User: The target is a PqqD family protein from Sphingomonas: MSADNPTFVRARDLLEAELGDELVALDARDGLCFGFNDVATAIWRQLATPTALSDLVDHLVADYDVTPTQCREDVSAALEIMAEHRLIRTI

The starting binder is a nanobody: DVQLVESGGGLVQPGGSLRLSCAYSGSISSIAKMDWYRQAPGKERELVAGILRFYLGGADSTNYADSVKGRFTISRDSAKNTVYLQMNSLKPEDTAVYYCNALKFVGSELEDYWGQGTQVTVSS

Predicted structure:
Amino acid sequence: MSADNPTFVRARDLLEAELGDELVALDARDGLCFGFNDVATAIWRQLATPTALSDLVDHLVADYDVTPTQCREDVSAALEIMAEHRLIRTI
Amino acid sequence: DVQLVESGGGLVQPGGSLRLSCAYSGSISSIAKMDWYRQAPGKERELVAGILRFYLGGADSTNYADSVKGRFTISRDSAKNTVYLQMNSLKPEDTAVYYCNALKFVGSELEDYWGQGTQVTVSS
Repeated sequence: MSADNPTFVRARDLLEAELGDELVALDARDGLCFGFNDVATAIWRQLATPTALSDLVDHLVADYDVTPTQCREDVSAALEIMAEHRLIRTI
Repeated sequence: DVQLVESGGGLVQPGGSLRLSCAYSGSISSIAKMDWYRQAPGKERELVAGILRFYLGGADSTNYADSVKGRFTISRDSAKNTVYLQMNSLKPEDTAVYYCNALKFVGSELEDYWGQGTQVTVSS
């Protein structure tokens, strides 16, 4: 996988419901529920299509009041959790 | 189709502590969030604390009413299917019936399930 700018995409189909700025979701096949805070929700929505890390960061910096450095750290942390739970995969 | 059973309520002096428990059972795999609400006499039911159910790894996402921040802590033990509310530094205004609530997916929609409630009374 590219070390500098990997591309991610969703690896699960989920039933989703919005709770304010947060999202809750269900994989109906195995019954797993997921909670997404506001940042994770924004990432999840972008990953409906294959999206490079740099594009995720650029999108979120534009939409949220954060520094680019903090945004990259938050995005990377969220992506690691999502990958651990097999919610996303690298292309 | 979810059963919620609260316990741990009672009479306590101001400054005291109680731990409430909410055991959940039944069709629990699609529970998305667990909350504690309370209702004092003559008041509307209000959210006290909530916890989003993360299934692995990360810190649970928790939220609190301003009136209880720093004094109450919500937590979850997924092995026991139990949510707790640790209540410290209790005040007379914390007197209420406390209800456990689960938000559960039924199809593509979230539905609320409520426990019967447990009384907390803070009085000298």

Model: All structures and binding outcomes here are computational predictions, and none has been measured.

User: Numbering each chain sequentially, what does Ser30Gly + Phe54Tyr + Leu103Arg + Phe105Trp do for the nanobody?

Model: This variant is predicted to bind better and becomes the running best. The starting design has no reliable placement on the target, but now Trp105 in CDR3 lies across target strand residues Leu15, Glu16, Ala17, Val24, Ala25 and Leu26, a mostly nonpolar surface suited to a broad ring. Arg103 rests against target Leu19. In CDR2, Tyr54 meets target Cys33 and forms a backbone hydrogen bond with Gly35, while Gly30 in CDR1 makes no lasting contact. No single mutation can take the credit.

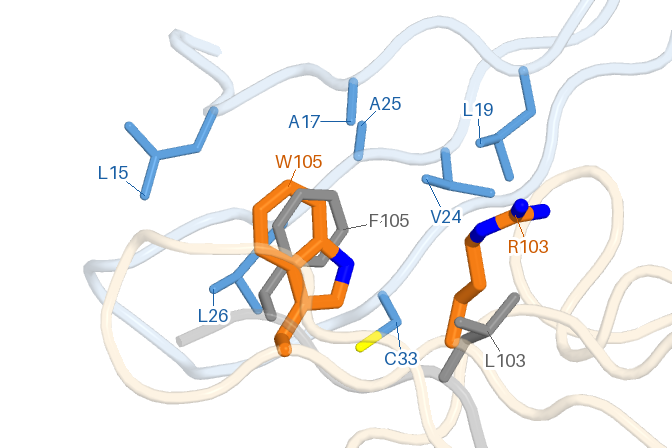
Phe105Trp and Leu103Arg, with old side chains gray, new ones orange, and target residues including Leu15, Leu19 and Val24 blue. Dashes in these pictures mark polar contacts in a single prediction; a bond that most other predictions lack is treated as absent in the text.

User: What about Arg103Met + Leu110Trp?

Model: It is predicted to bind far worse and is dropped. In the running best, Arg103 touches target Leu19, and Leu110, also in CDR3, sits against Ala17, Leu19 and Val24. The variant has no dependable pose. Tryptophan may be too bulky here, though either mutation could be responsible.

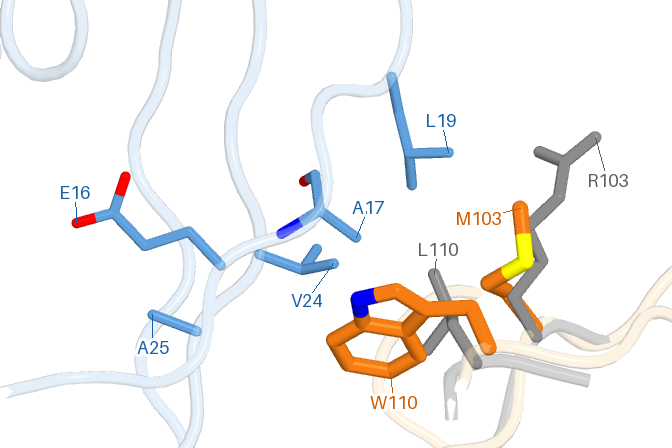
Leu110Trp and Arg103Met laid onto the earlier pose, near target Ala17, Leu19 and Val24.

User: And Leu56Ile?

Model: Predicted binding is about the same, so Leu56 stays. Both versions of this CDR2 residue form a backbone hydrogen bond with target Gly35 and contact Phe36, Ile81 and Met82. Isoleucine also reaches Phe34, His85 and Leu87, without evident benefit.

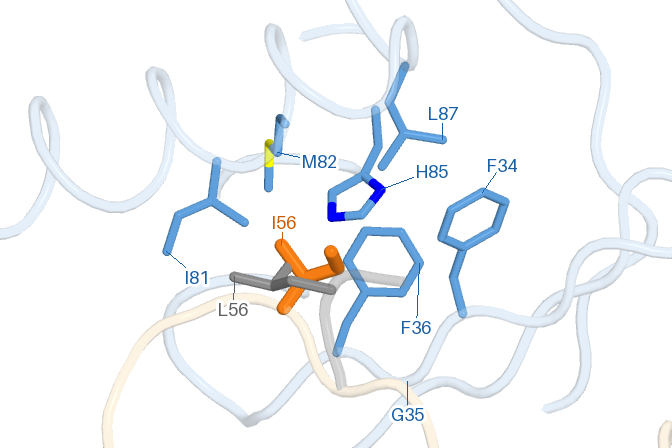
Leu56Ile among target Phe34, Phe36, Ile81 and Met82.

User: How does Leu52Asn fare?

Model: It is predicted to bind worse and is discarded. Leu52 in CDR2 lies against target Glu22 and Gly35, whereas the asparagine variant cannot be placed with confidence. A polar amide probably replaces leucine's nonpolar surface poorly.

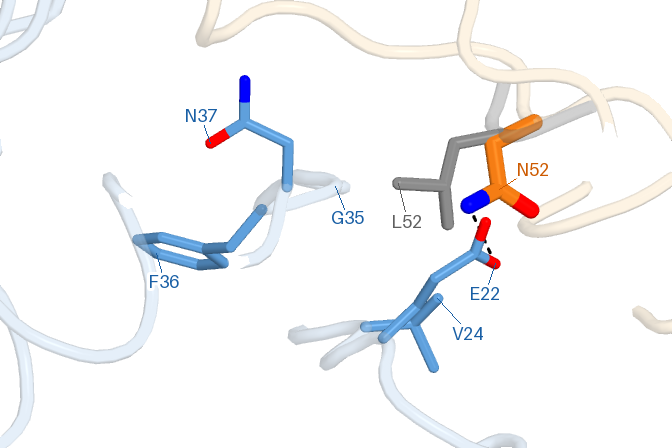
Leu52Asn beside target Glu22, Val24 and Gly35.

User: What happens with Leu110Tyr?

Model: The nanobody is predicted to bind far worse, so Leu110 remains. Leucine's fit against target Ala17, Leu19 and Val24 gives way to an uncertain pose. Together with the tryptophan variant, this suggests that the patch prefers a compact aliphatic side chain to a large ring.

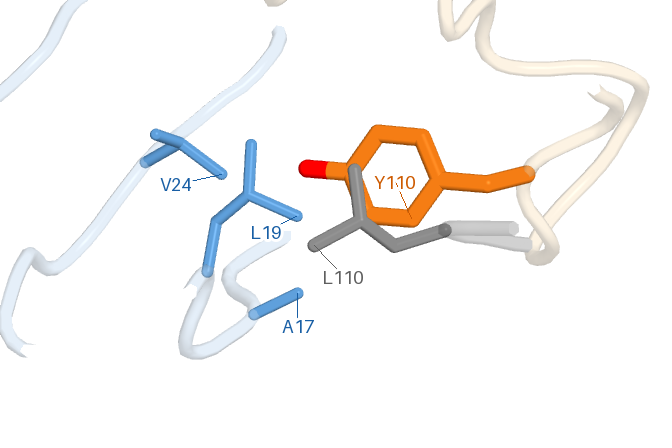
Leu110Tyr with target Ala17, Leu19 and Val24.

User: How about Tyr55Thr + Leu56Tyr?

Model: Predicted binding is essentially unchanged, and neither mutation is kept. Tyr55 contacts and hydrogen-bonds to target Asn37, while Thr55 bonds to the Cys33 backbone instead. Tyr56 still touches target Ile81 and bonds to Gly35, but trades Phe36 and Met82 for Phe34, His85 and Leu87. Binder Tyr54 loses its backbone bond to Gly35, so gains and losses may cancel.

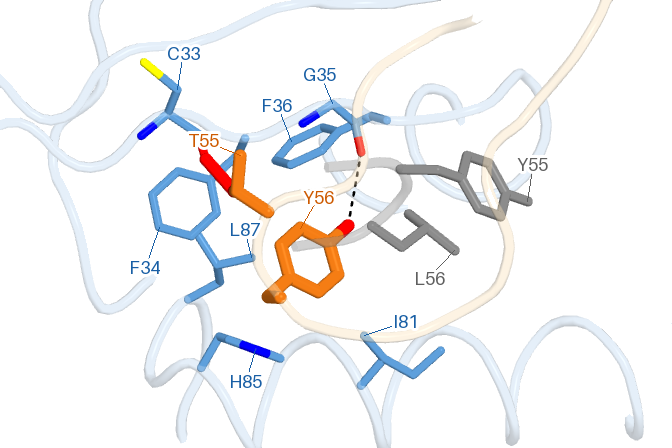
Leu56Tyr and Tyr55Thr near target Cys33, Gly35 and His85, with the old binder laid onto the new pose.

User: What does Leu52Arg do?

Model: This variant is predicted to bind far worse and is set aside. Leucine's neighbor on the target, Glu22, might seem to invite a salt bridge, yet arginine yields no convincing complex.

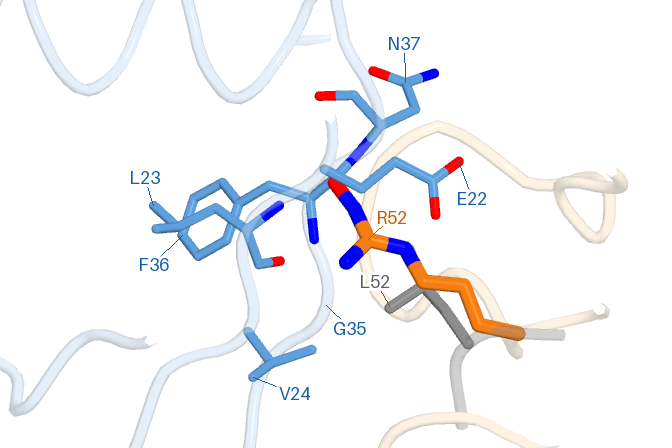
Leu52Arg near target Glu22, Leu23 and Gly35.

User: And Leu52Lys?

Model: It too is predicted to bind far worse, again without a reliable pose, and Leu52 stays. The asparagine, arginine and lysine results suggest that the space by target Glu22 and Gly35 calls for nonpolar packing despite the nearby charge.

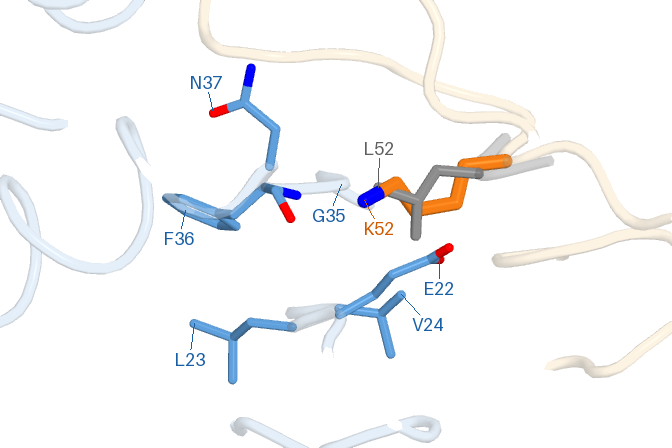
Leu52Lys near target Glu22, Val24 and Gly35.

User: What comes of Tyr55Pro?

Model: It is predicted to bind far better and becomes the running best. Tyrosine's interactions with target Asn37 disappear, and proline only grazes Gly35. Elsewhere, binder Tyr54 gains contact with target Phe34, and binder Ser108 with target Leu15. Proline restricts backbone rotation, so it may hold CDR2 in a shape that suits the target strand.

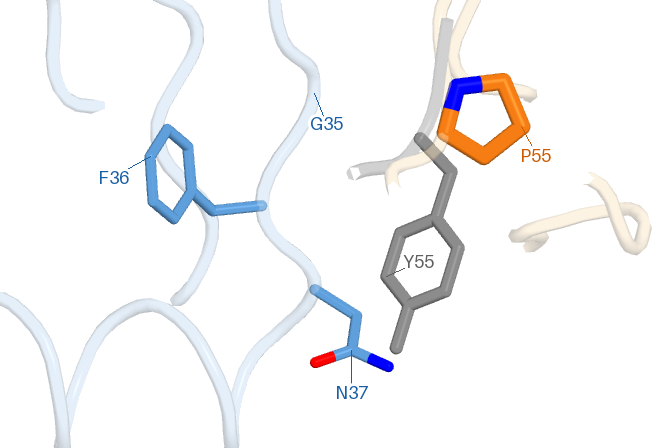
Tyr55Pro beside target Gly35, Phe36 and Asn37.

User: What about Leu56Ile + Gly57Met?

Model: The pair is predicted to bind about equally well and is not carried forward. Gly57 just brushes target Ile81, whereas Met57 reaches helical residues Ala40, Ala78, Ile81 and Met82. Ile56 exchanges target Met82 for Ala40 and adds a hydrogen bond from its backbone to His85, and binder Leu52 gains target Phe36. The added contacts do not explain the flat result.

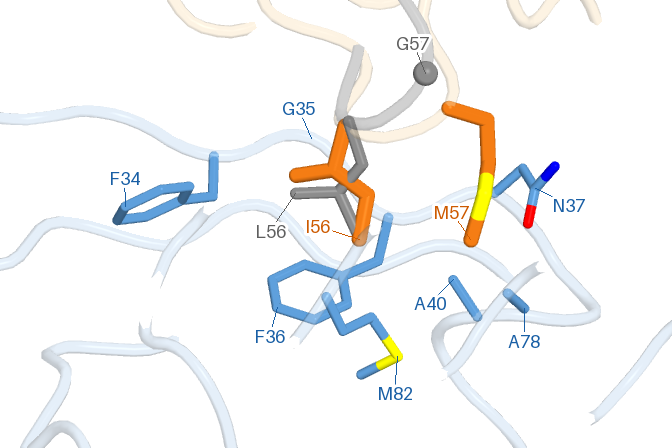
Leu56Ile and Gly57Met with target Phe36, Ala40, Ala78 and Met82.

User: How does Arg53Ile do?

Model: With isoleucine the nanobody is predicted to bind better, making this the running best. Neither residue at this CDR2 position touches the target consistently, so contacts offer no explanation. An effect on loop shape is possible.

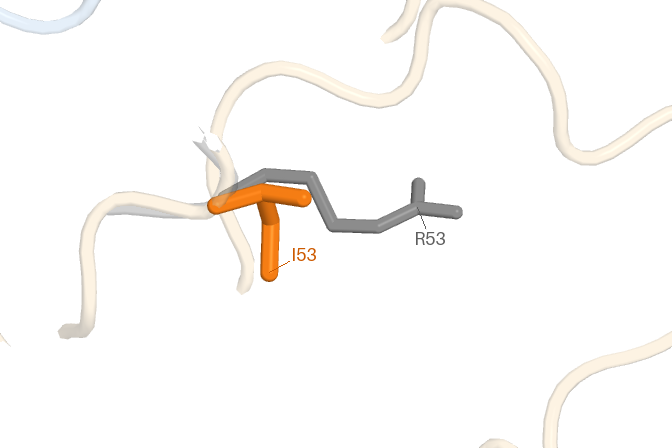
Arg53Ile, with no target residue close enough to be drawn.

User: And Leu52Phe + Arg103Tyr + Trp105Phe + Gly107Tyr?

Model: The combination is predicted to bind far worse and is dropped. Phe105 keeps target Val24, Ala25 and Leu26 and adds Cys33, but loses tryptophan's reach over Leu15, Glu16 and Ala17. Phe52 adds target Val24 and Phe36, Tyr103 still meets Leu19, and Tyr107 skims Leu26 where glycine skims Leu15 too. Binder Tyr54 and Ser108 lose target Phe34 and Leu15, respectively. The smaller ring at 105 is a plausible cause, but it is not tested alone.

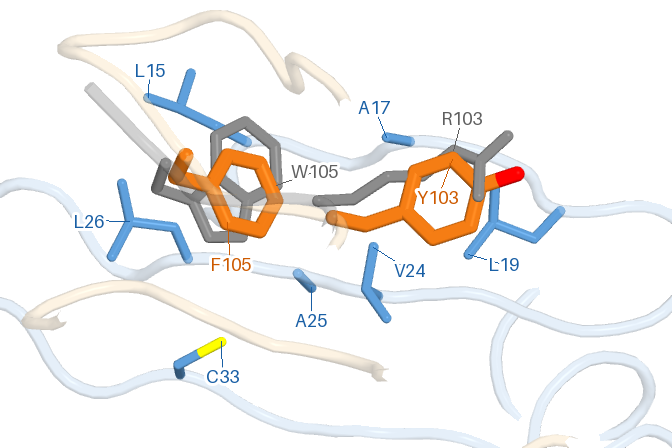
Trp105Phe and Arg103Tyr with target Leu15, Ala17, Leu19 and Leu26.

User: What happens with Gly30Leu + Gly57Met?

Model: This variant is predicted to bind better and takes over as the running best. Met57 settles against target Asn37, Ala78 and Ile81, where glycine only grazes Ile81 and His85. Leu30 stays peripheral, brushing target Leu26 and Gly31 as well as Cys33. Binder Leu56 gains target Ile81, though it and Tyr54 lose Phe34. Methionine's reach to the helix may help, but it brings no gain in the earlier pairing with Leu56Ile, so the credit is unresolved.

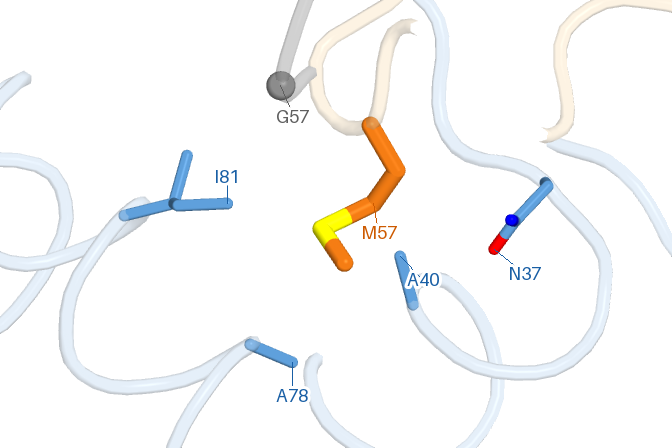
Gly57Met with target Asn37, Ala40, Ala78 and Ile81.

User: What does Ala32Lys do?

Model: It is predicted to bind far worse, so Ala32 is retained. This CDR1 alanine sits against target Val24, while lysine forms a salt bridge with target Glu22 in a different pose. In the running best, binder Lys33 already pairs with Glu22, and a long side chain at 32 may not fit that arrangement.

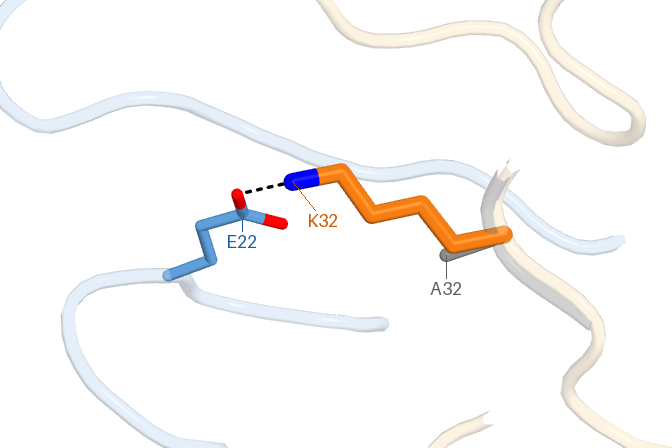
Ala32Lys and target Glu22, with the old binder laid onto the new pose.

User: How about Leu30Arg + Leu52Asn + Tyr54Trp + Arg103Glu?

Model: This set is predicted to bind far worse and is not kept. No trustworthy pose remains to preserve Leu30's light touches or the contacts of Leu52 with target Glu22, Tyr54 with Cys33 and Arg103 with Leu19. Leu52Asn is unfavorable alone and probably contributes, but the other effects cannot be separated.

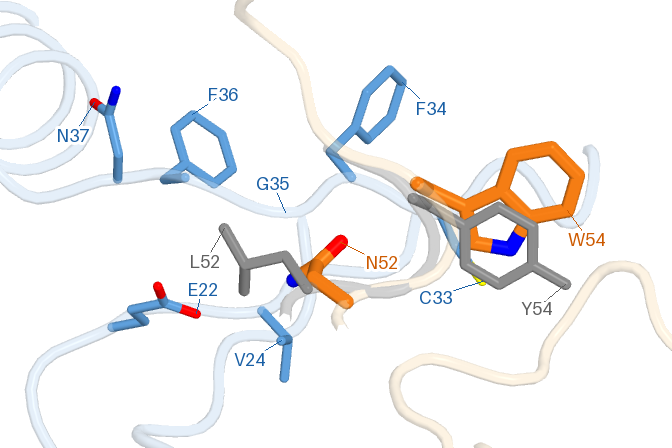
Tyr54Trp and Leu52Asn near target Glu22, Cys33 and Gly35.

User: And Ser108Gly?

Model: Predicted binding holds about level, and Ser108 stays. Serine in CDR3 rests on target Leu15, which glycine hardly reaches, so that contact seems to matter little.

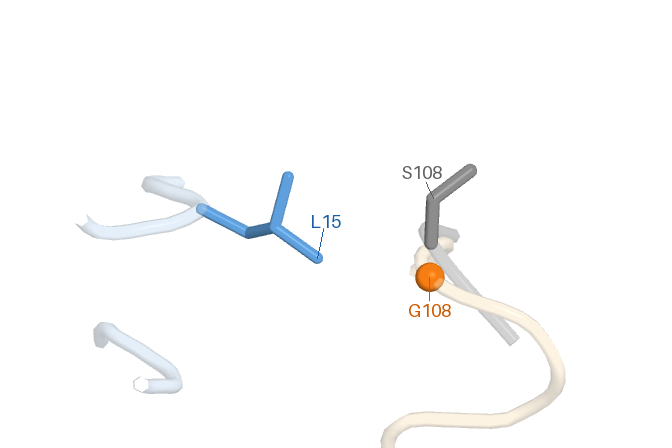
Ser108Gly beside target Leu15.

User: Which design is best overall?

Model: The one carrying Ser30Leu + Arg53Ile + Phe54Tyr + Tyr55Pro + Gly57Met + Leu103Arg + Phe105Trp. It is predicted to bind far better than the start, with a confidently modelled interface.

Its sequence is: DVQLVESGGGLVQPGGSLRLSCAYSGSISLIAKMDWYRQAPGKERELVAGILIYPLMGADSTNYADSVKGRFTISRDSAKNTVYLQMNSLKPEDTAVYYCNARKWVGSELEDYWGQGTQVTVSS

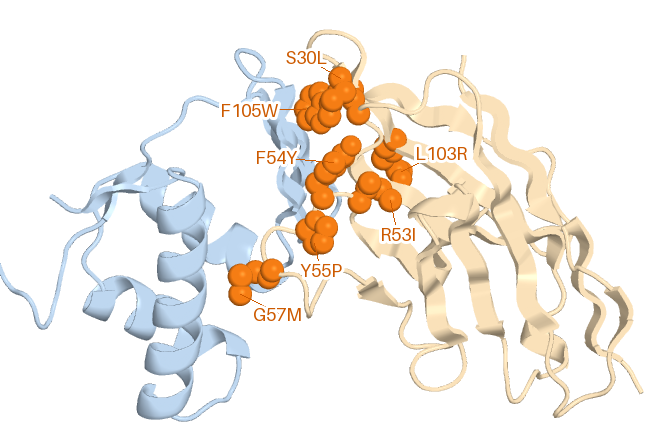
The final complex, with the target pale blue, the binder pale orange and side chains that differ from the start as orange spheres.

User: What does this target want from a binder?

Model: The predictions favor covering the strand surface around target Leu15, Ala17, Leu19 and Val24 with a broad ring at binder position 105, leucine at 110 and a small residue at 32. Alongside them, Arg103 lies on target Leu19 and Lys33 pairs with Glu22.

In CDR2, they favor leucine at 52, isoleucine over arginine at 53 and especially proline at 55, with the backbones of Tyr54 and Leu56 bonding to target Gly35. Hydrophobic side chains at 56 and 57 reach the target helix around Ile81, and position 56 tolerates some variety.

They argue against polar or positive residues at 52, large aromatics at 110, lysine at 32 and, less certainly, a smaller ring at 105.